# Changes to a minibinder against a DUF4242 domain-containing protein

The starting design is a 64-residue minibinder that rests its second and third helices against a DUF4242 domain-containing protein from an Alphaproteobacteria bacterium. None of these binders was made or assayed, so all structures and binding effects are predictions.

Target sequence: MHLTEKAITENFDLLFYLEGKNAAGEAIWCYVTVPPDEVEVFLEQSAQPGFRPAEFADIVASGTGEPTDQEKDRLEDELGLERGVL

Starting binder sequence: SEEEFIEIMEEVVEELAEEYGMPEKAVRLMEVLIRLFANDPERAIRYLELAFRAFLRKRRREAQ

This is the structural model for those sequences.
Amino acid sequence: MHLTEKAITENFDLLFYLEGKNAAGEAIWCYVTVPPDEVEVFLEQSAQPGFRPAEFADIVASGTGEPTDQEKDRLEDELGLERGVL
Amino acid sequence: SEEEFIEIMEEVVEELAEEYGMPEKAVRLMEVLIRLFANDPERAIRYLELAFRAFLRKRRREAQ
């Protein structure tokens, strides 16, 4: 999985974007939030084989292909982000 | 050095927290960001500014 730091939520969590592929070779993606005290462990675990984001972070959106503009807009509103940051 | 950057910026964050009454969680996030990006001070400062702006956005929304 490829991981990117994307934003800081209004509740002061880090928002990460993760992307990879499923067994069928389809692109998959998720956005996860991680509270400050868990960030170091999350990053350490994200580098390990077999990393499963739901074990270490709250998945706030996920899907296949690419996230749509509508999904990003919803996340921006829900997480208190500036419009267009995602 | 990374150690000097961390020491300086943690002091800055503590002073900001006291001056603006920032929640403990926001301060903790800023300290994590300082350490996470200690080898890239320009990036670390950019993220600290984003965290502070997130605090101001929350405070403004709560005041309305």

The binder covers a hydrophobic patch formed by target strand residues I8, F12 and L14 and helix residues P36 and V39. Binder A26, L29, V32 and L33 meet this patch from helix 2, and F55 and K58 reach it from helix 3. Around it, binder K25, R28, R43 and R61 form salt bridges with target D13, D37, E5 and E10 respectively, while binder R53 and R57 pair with target E82.

Each round changes the parent sequence, meaning the best design so far. All changes are in the binder.

## Round 1: A to W at position 26, R to Y at position 28, L to W at position 33

With these three aromatics in helix 2, predicted affinity falls sharply. W26 still touches target F12, but Y28 gives up the arginine's contacts with target P36 and D37, and residue 33 moves from target L14 to P36. The binder shifts toward target L43, and its K25 loses the polar bonds to target N11 and D13. The added bulk may prevent the original seating, though no single change can be blamed.

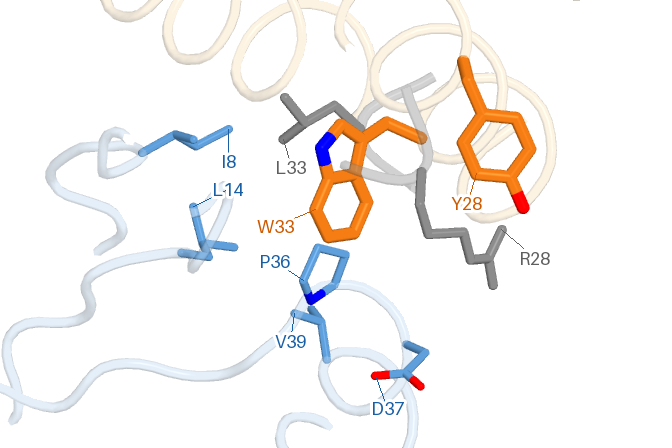
L to W at position 33 and R to Y at position 28 near target L14, P36 and D37, with old side chains gray, new ones orange and target residues blue. Dashes in these pictures mark polar contacts in a single prediction; the text goes by what most predictions agree on, which may be fewer bonds.

## Round 2: R to Y at position 57

The tyrosine variant scores below the parent sequence. In helix 3, R57 forms a salt bridge with target E82 and a hydrogen bond to the target G80 backbone, whereas Y57 only lies against target L81 and E82. Binder L29 and L33 also lose target L14. The new packing apparently does not repay these losses.

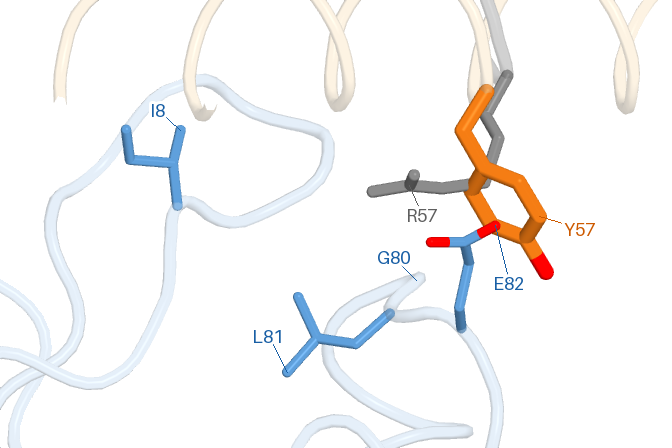
R to Y at position 57, with target G80, L81 and E82.

## Round 3: R to F at position 43, K to R at position 58, R to W at position 61

These helix 3 changes are predicted to destabilize the complex greatly. R58 keeps the lysine's contact with target F12 and adds hydrogen bonds to target N11 and the E10 backbone. However, F43 and W61 find no lasting partner, and the arginines' salt bridges to target E5 and E10 disappear. Removing both charges from an acidic rim is a plausible cause.

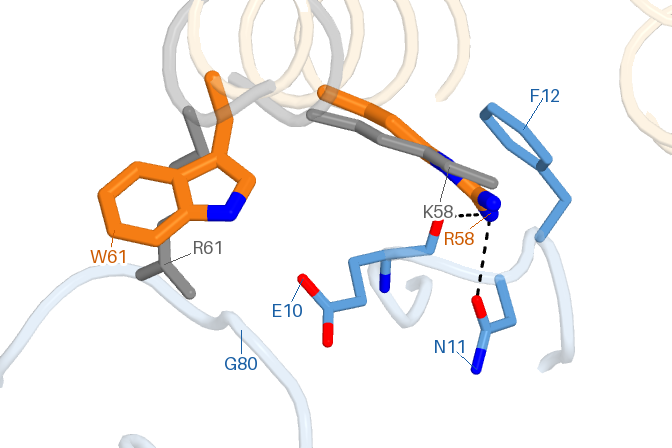
K to R at position 58 and R to W at position 61, near target E10, N11 and F12.

## Round 4: R to K at position 53

Lysine leaves predicted affinity about level and is not adopted. This helix 3 position keeps its charge but loses its salt bridge to target E82, suggesting that the pairing contributes little.

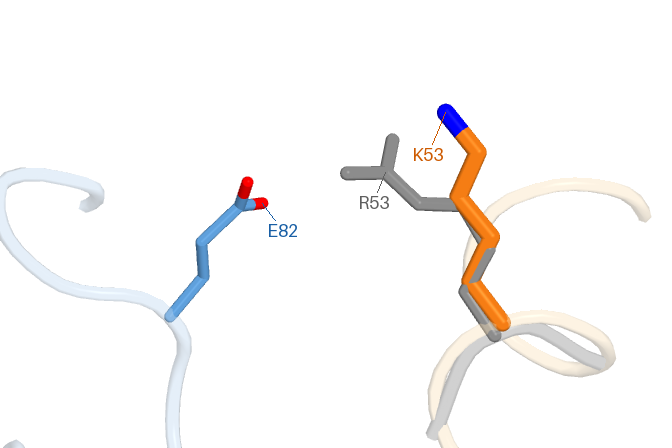
R to K at position 53, with target E82.

## Round 5: L to F at position 29, Y to R at position 47, R to S at position 53

The combination scores far below the parent sequence. Beforehand, L29 sits among target I8, F12, L14 and P36, Y47 in helix 3 grazes target E5 and I8, and R53 pairs with target E82. The variant cannot be placed reliably, so its contacts are unknown. Phenylalanine may crowd the centre of the interface, but its effect is not isolated.

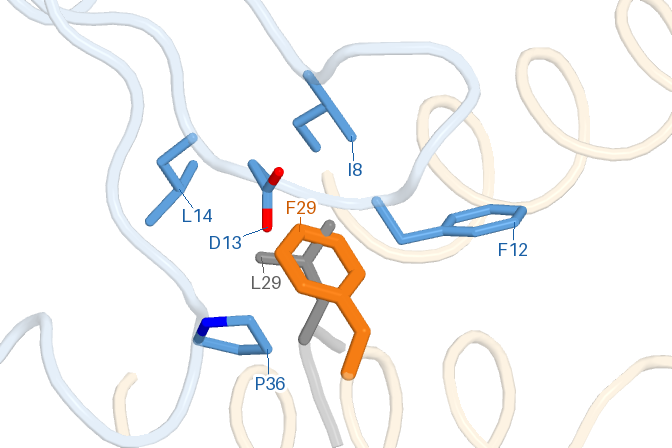
L to F at position 29, with target I8, F12, L14 and P36.

## Round 6: L to V at position 50

The modelled interaction is essentially unchanged with valine, and leucine stays. V50 in helix 3 settles against target I8, which L50 only brushes, but this contact brings no evident benefit.

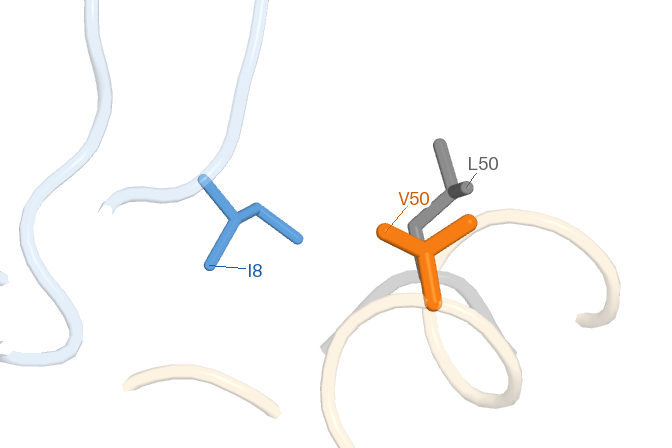
L to V at position 50, beside target I8.

## Round 7: K to Y at position 25, F to K at position 37, Y to K at position 47

Predicted affinity drops steeply with this set. In the parent sequence, K25 on helix 2 pairs with target D13, donates a hydrogen bond to the target N11 backbone and lies along target F12 and P36. F37 touches target E5, and Y47 is marginal. The variant has no dependable binding mode. Losing the lysine at position 25 is one possible explanation, since tyrosine cannot supply its charge.

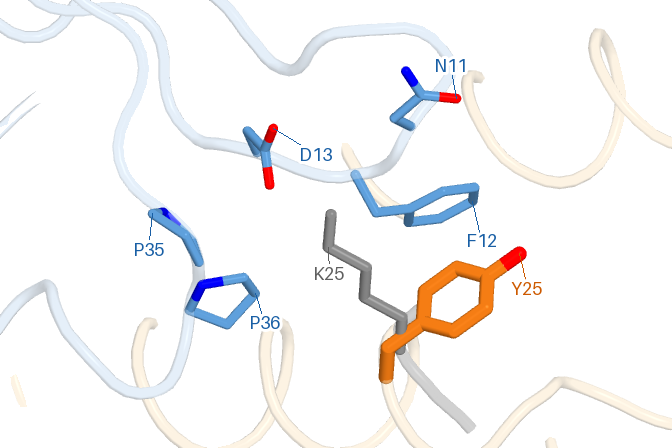
K to Y at position 25, with target N11, F12, D13 and P36.

## Round 8: A to I at position 54

Predicted affinity rises with isoleucine, and this variant becomes the parent sequence. From helix 3, alanine scarcely reaches target I8, T9 and F12, while I54 fits against target I8, E10 and F12. The larger hydrophobic side chain probably fills space that alanine leaves empty.

Elsewhere, binder Y47 and K58 gain hydrogen bonds to target E5 and the E10 backbone respectively, and binder L50 meets target I8. Binder R57 loses its salt bridge to target E82.

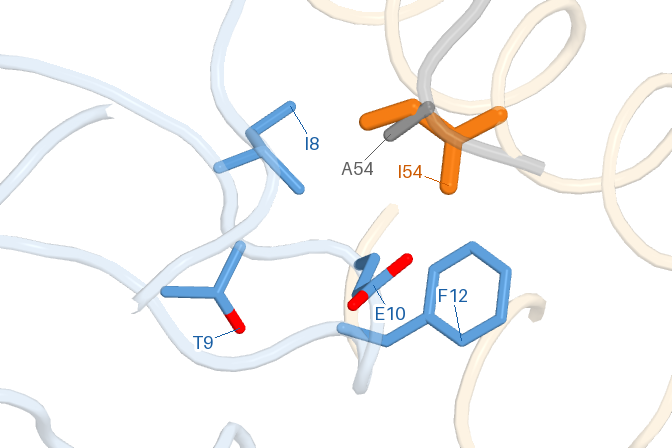
A to I at position 54, with target I8, T9, E10 and F12.

## Round 9: R to K at position 28

The lysine variant scores about even with the new parent sequence and is not retained. K28 still rests on target P36 and D37 but lacks the arginine's salt bridge to D37, which therefore appears dispensable.

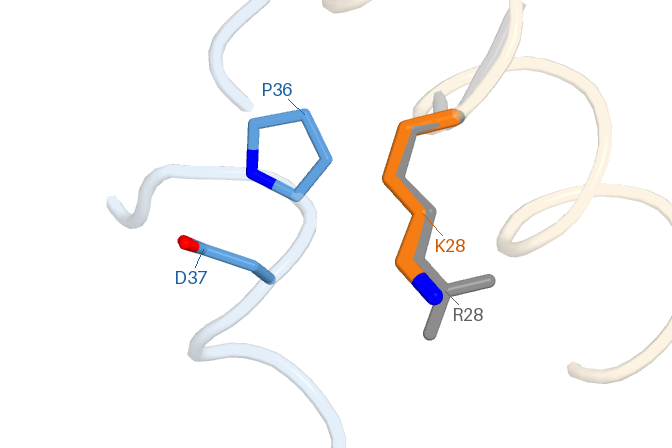
R to K at position 28, beside target P36 and D37.

## Round 10: R to L at position 61

Leucine makes little difference to predicted affinity, so arginine remains. The salt bridge to target E10 goes without replacement, and binder R57 loses its hydrogen bond to target G80. Near the end of helix 3, this charge pair may be too exposed to water to add much.

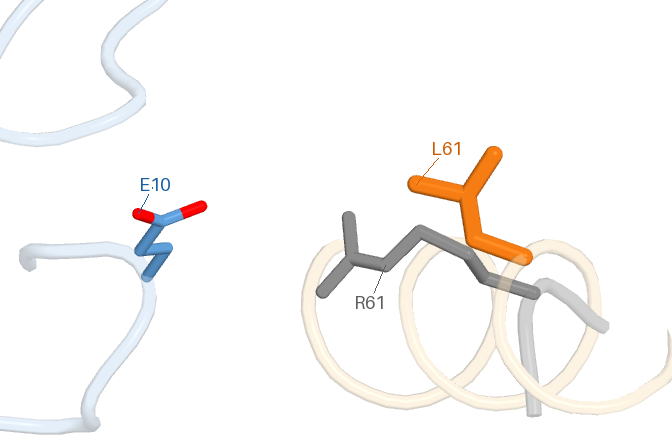
R to L at position 61, with target E10.

## Round 11: V to L at position 32

The complex is predicted to be about as stable with leucine, and valine is kept. L32 preserves the contacts with target P36 and V39 and extends to target E40, while binder R28 loses its packing against target P36. The gain and loss may offset each other.

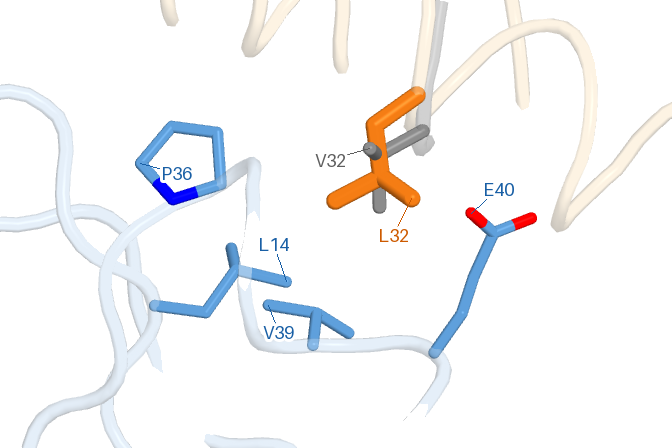
V to L at position 32, near target P36, V39 and E40.

## Round 12: K to W at position 25

With tryptophan, the modelled interaction gets much weaker. The lysine's contacts with target N11, F12, D13 and P36 give way to an uncertain placement of the whole binder. This single change shows the position's sensitivity directly. Lysine probably suits it because its slender chain can lie on hydrophobic residues while its charged tip reaches a carboxylate and a backbone carbonyl.

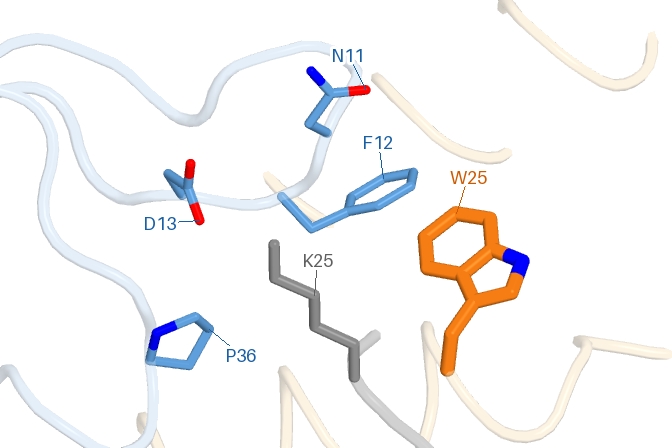
K to W at position 25, with target N11, F12, D13 and P36.

## Round 13: V to T at position 32, R to P at position 53, I to V at position 54

Together these changes score far below the parent sequence. No reliable arrangement emerges, so explanations rest on the old contacts. Threonine brings a hydroxyl to where V32 meets target P36 and V39, and valine shortens the side chain lying on target I8, E10 and F12. Proline removes a salt bridge to target E82 that seemed expendable in round 4, but it may also distort helix 3.

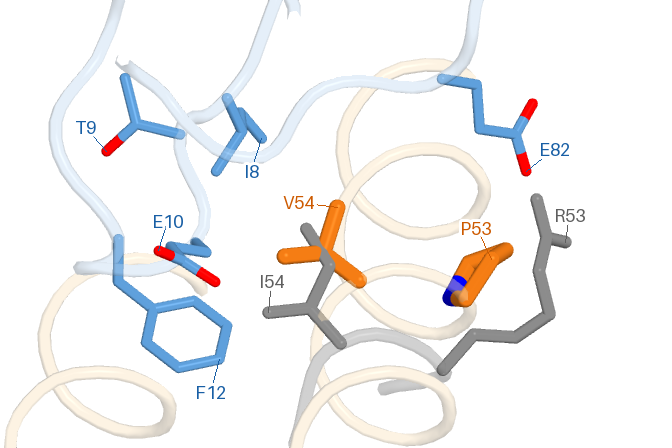
I to V at position 54 and R to P at position 53, with target I8, E10, F12 and E82.

## Round 14: L to A at position 33, A to L at position 51, R to S at position 57

A large fall in predicted affinity follows these changes. L51 in helix 3 engages target I8 and F12, which alanine hardly reaches. However, A33 loses the leucine's contact with target L14, and S57 loses the arginine's hydrogen bond to target G80. Binder R28 and L50 also lose packing against target P36 and I8 respectively. Either these losses or excess bulk at position 51 could be responsible.

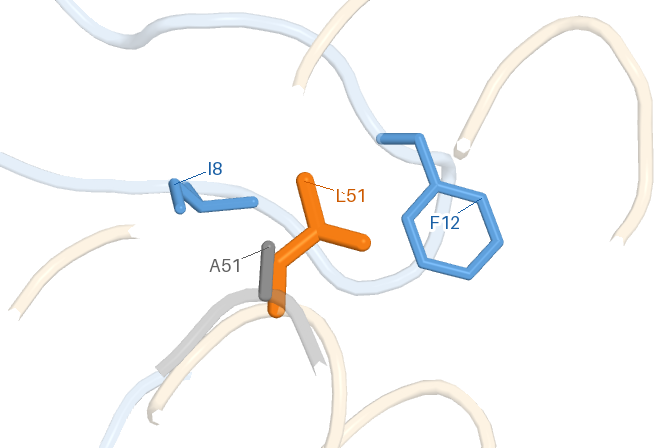
A to L at position 51, beside target I8 and F12.

## Round 15: L to A at position 29, Y to K at position 47, A to V at position 51

This set is predicted to stabilize the complex, and all three changes join I54 in the parent sequence. A29 keeps only target P36, giving up I8, F12 and L14. V51 now covers target I8 and F12, and binder L33 also reaches target I8. K47 replaces the tyrosine's hydrogen bond to target E5 with a salt bridge, although it no longer touches target I8. Binder L50 and R57 lose target I8 and G80 respectively.

Shrinking position 29 while enlarging position 51 may seat the helices better on the patch, but the contributions cannot be separated. K47 also appears in the low-scoring round 7 variant, so it does not guarantee a gain.

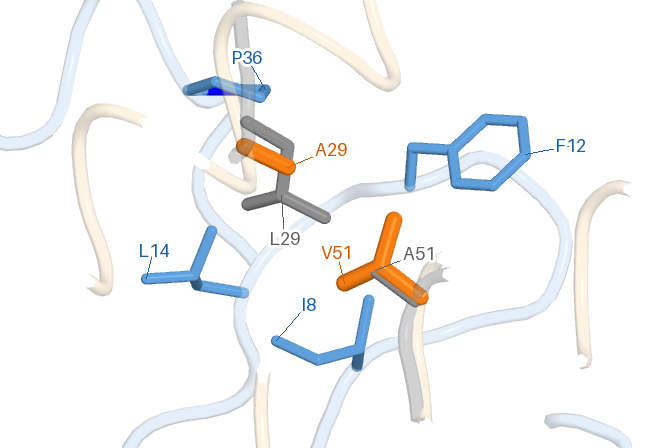
L to A at position 29 and A to V at position 51, with target I8, F12, L14 and P36.

## Round 16: K to H at position 25, A to Y at position 26, A to P at position 29

The modelled interaction becomes far weaker with these helix 2 changes, and the binder's position is left unresolved. Histidine is shorter than lysine and mostly neutral, so it probably cannot preserve the pairing with target D13. Tyrosine may crowd target F12 where A26 fits, and proline may disrupt the binder helix where A29 meets target P36.

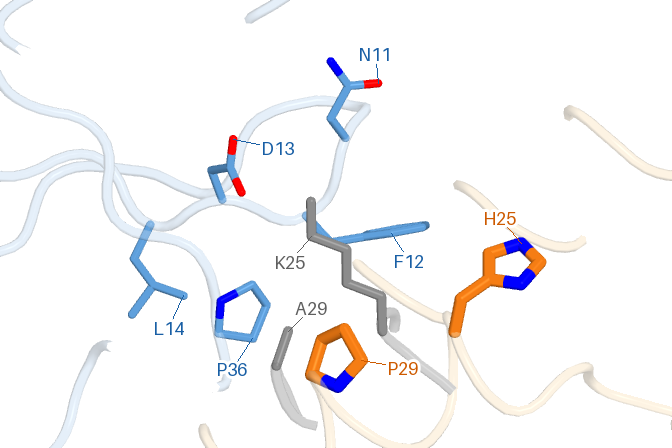
K to H at position 25 and A to P at position 29, with target N11, F12, D13 and P36.

## Round 17: R to Q at position 28, K to A at position 47, K to E at position 58

Replacing these basic residues is predicted to destabilize the complex severely. Q28 retains the contact with target P36, but A47 loses the salt bridge to target E5. Where K58 bonds to the target E10 backbone and lies on target F12, E58 puts a negative charge beside E10. Lost attraction and added repulsion are likely contributors.

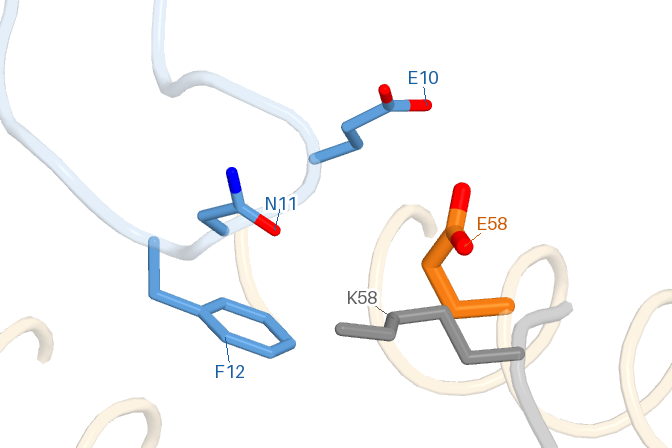
K to E at position 58, near target E10, N11 and F12.

## Round 18: F to W at position 55

Predicted affinity holds roughly steady with tryptophan, and the parent sequence keeps phenylalanine. Either ring rests on target F12 from helix 3, and the larger one finds no additional partner.

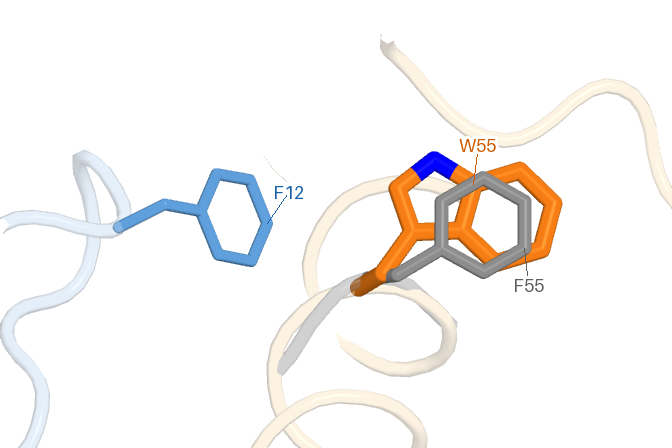
F to W at position 55, beside target F12.

## The final design and what the target favors

The best design comes from round 15 and scores far above the start, with a confidently predicted interface. It carries L to A at position 29, Y to K at position 47, A to V at position 51 and A to I at position 54.

Final binder sequence: SEEEFIEIMEEVVEELAEEYGMPEKAVRAMEVLIRLFANDPERAIRKLELVFRIFLRKRRREAQ

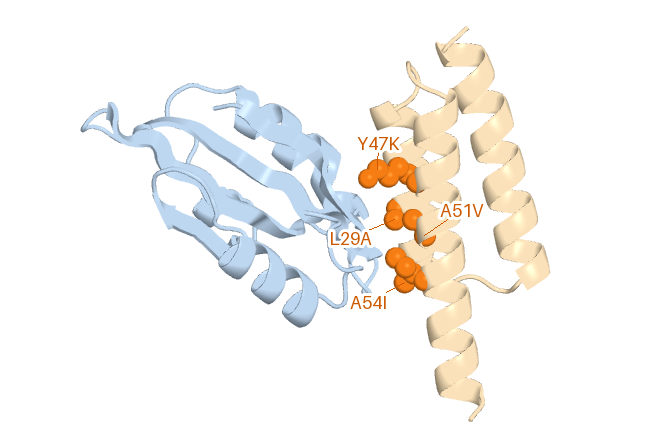
The final complex, with the target pale blue, the binder pale orange and side chains that differ from the start as orange spheres.

The predictions favor moderately sized hydrophobic side chains over target I8 and F12. Binder I54 has the clearest support, while V51 is favored in combination with a small A29 and with K47. Binder A26, V32, L33 and an aromatic at position 55 complete the cover of the patch, with no predicted gain from enlarging position 32 or 55.

Around the patch, the predictions favor lysine at binder position 25, facing target N11 and D13. Evidence from combined changes also supports lysines at positions 47 and 58, facing target E5 and E10. The salt bridges from binder positions 28, 53 and 61 appear individually expendable.

The predictions argue against aromatics at position 25 and tyrosine at position 57. Less directly, they also disfavor crowding helix 2 with large rings, placing proline in either contact helix, and removing or reversing several positive charges that face this acidic surface.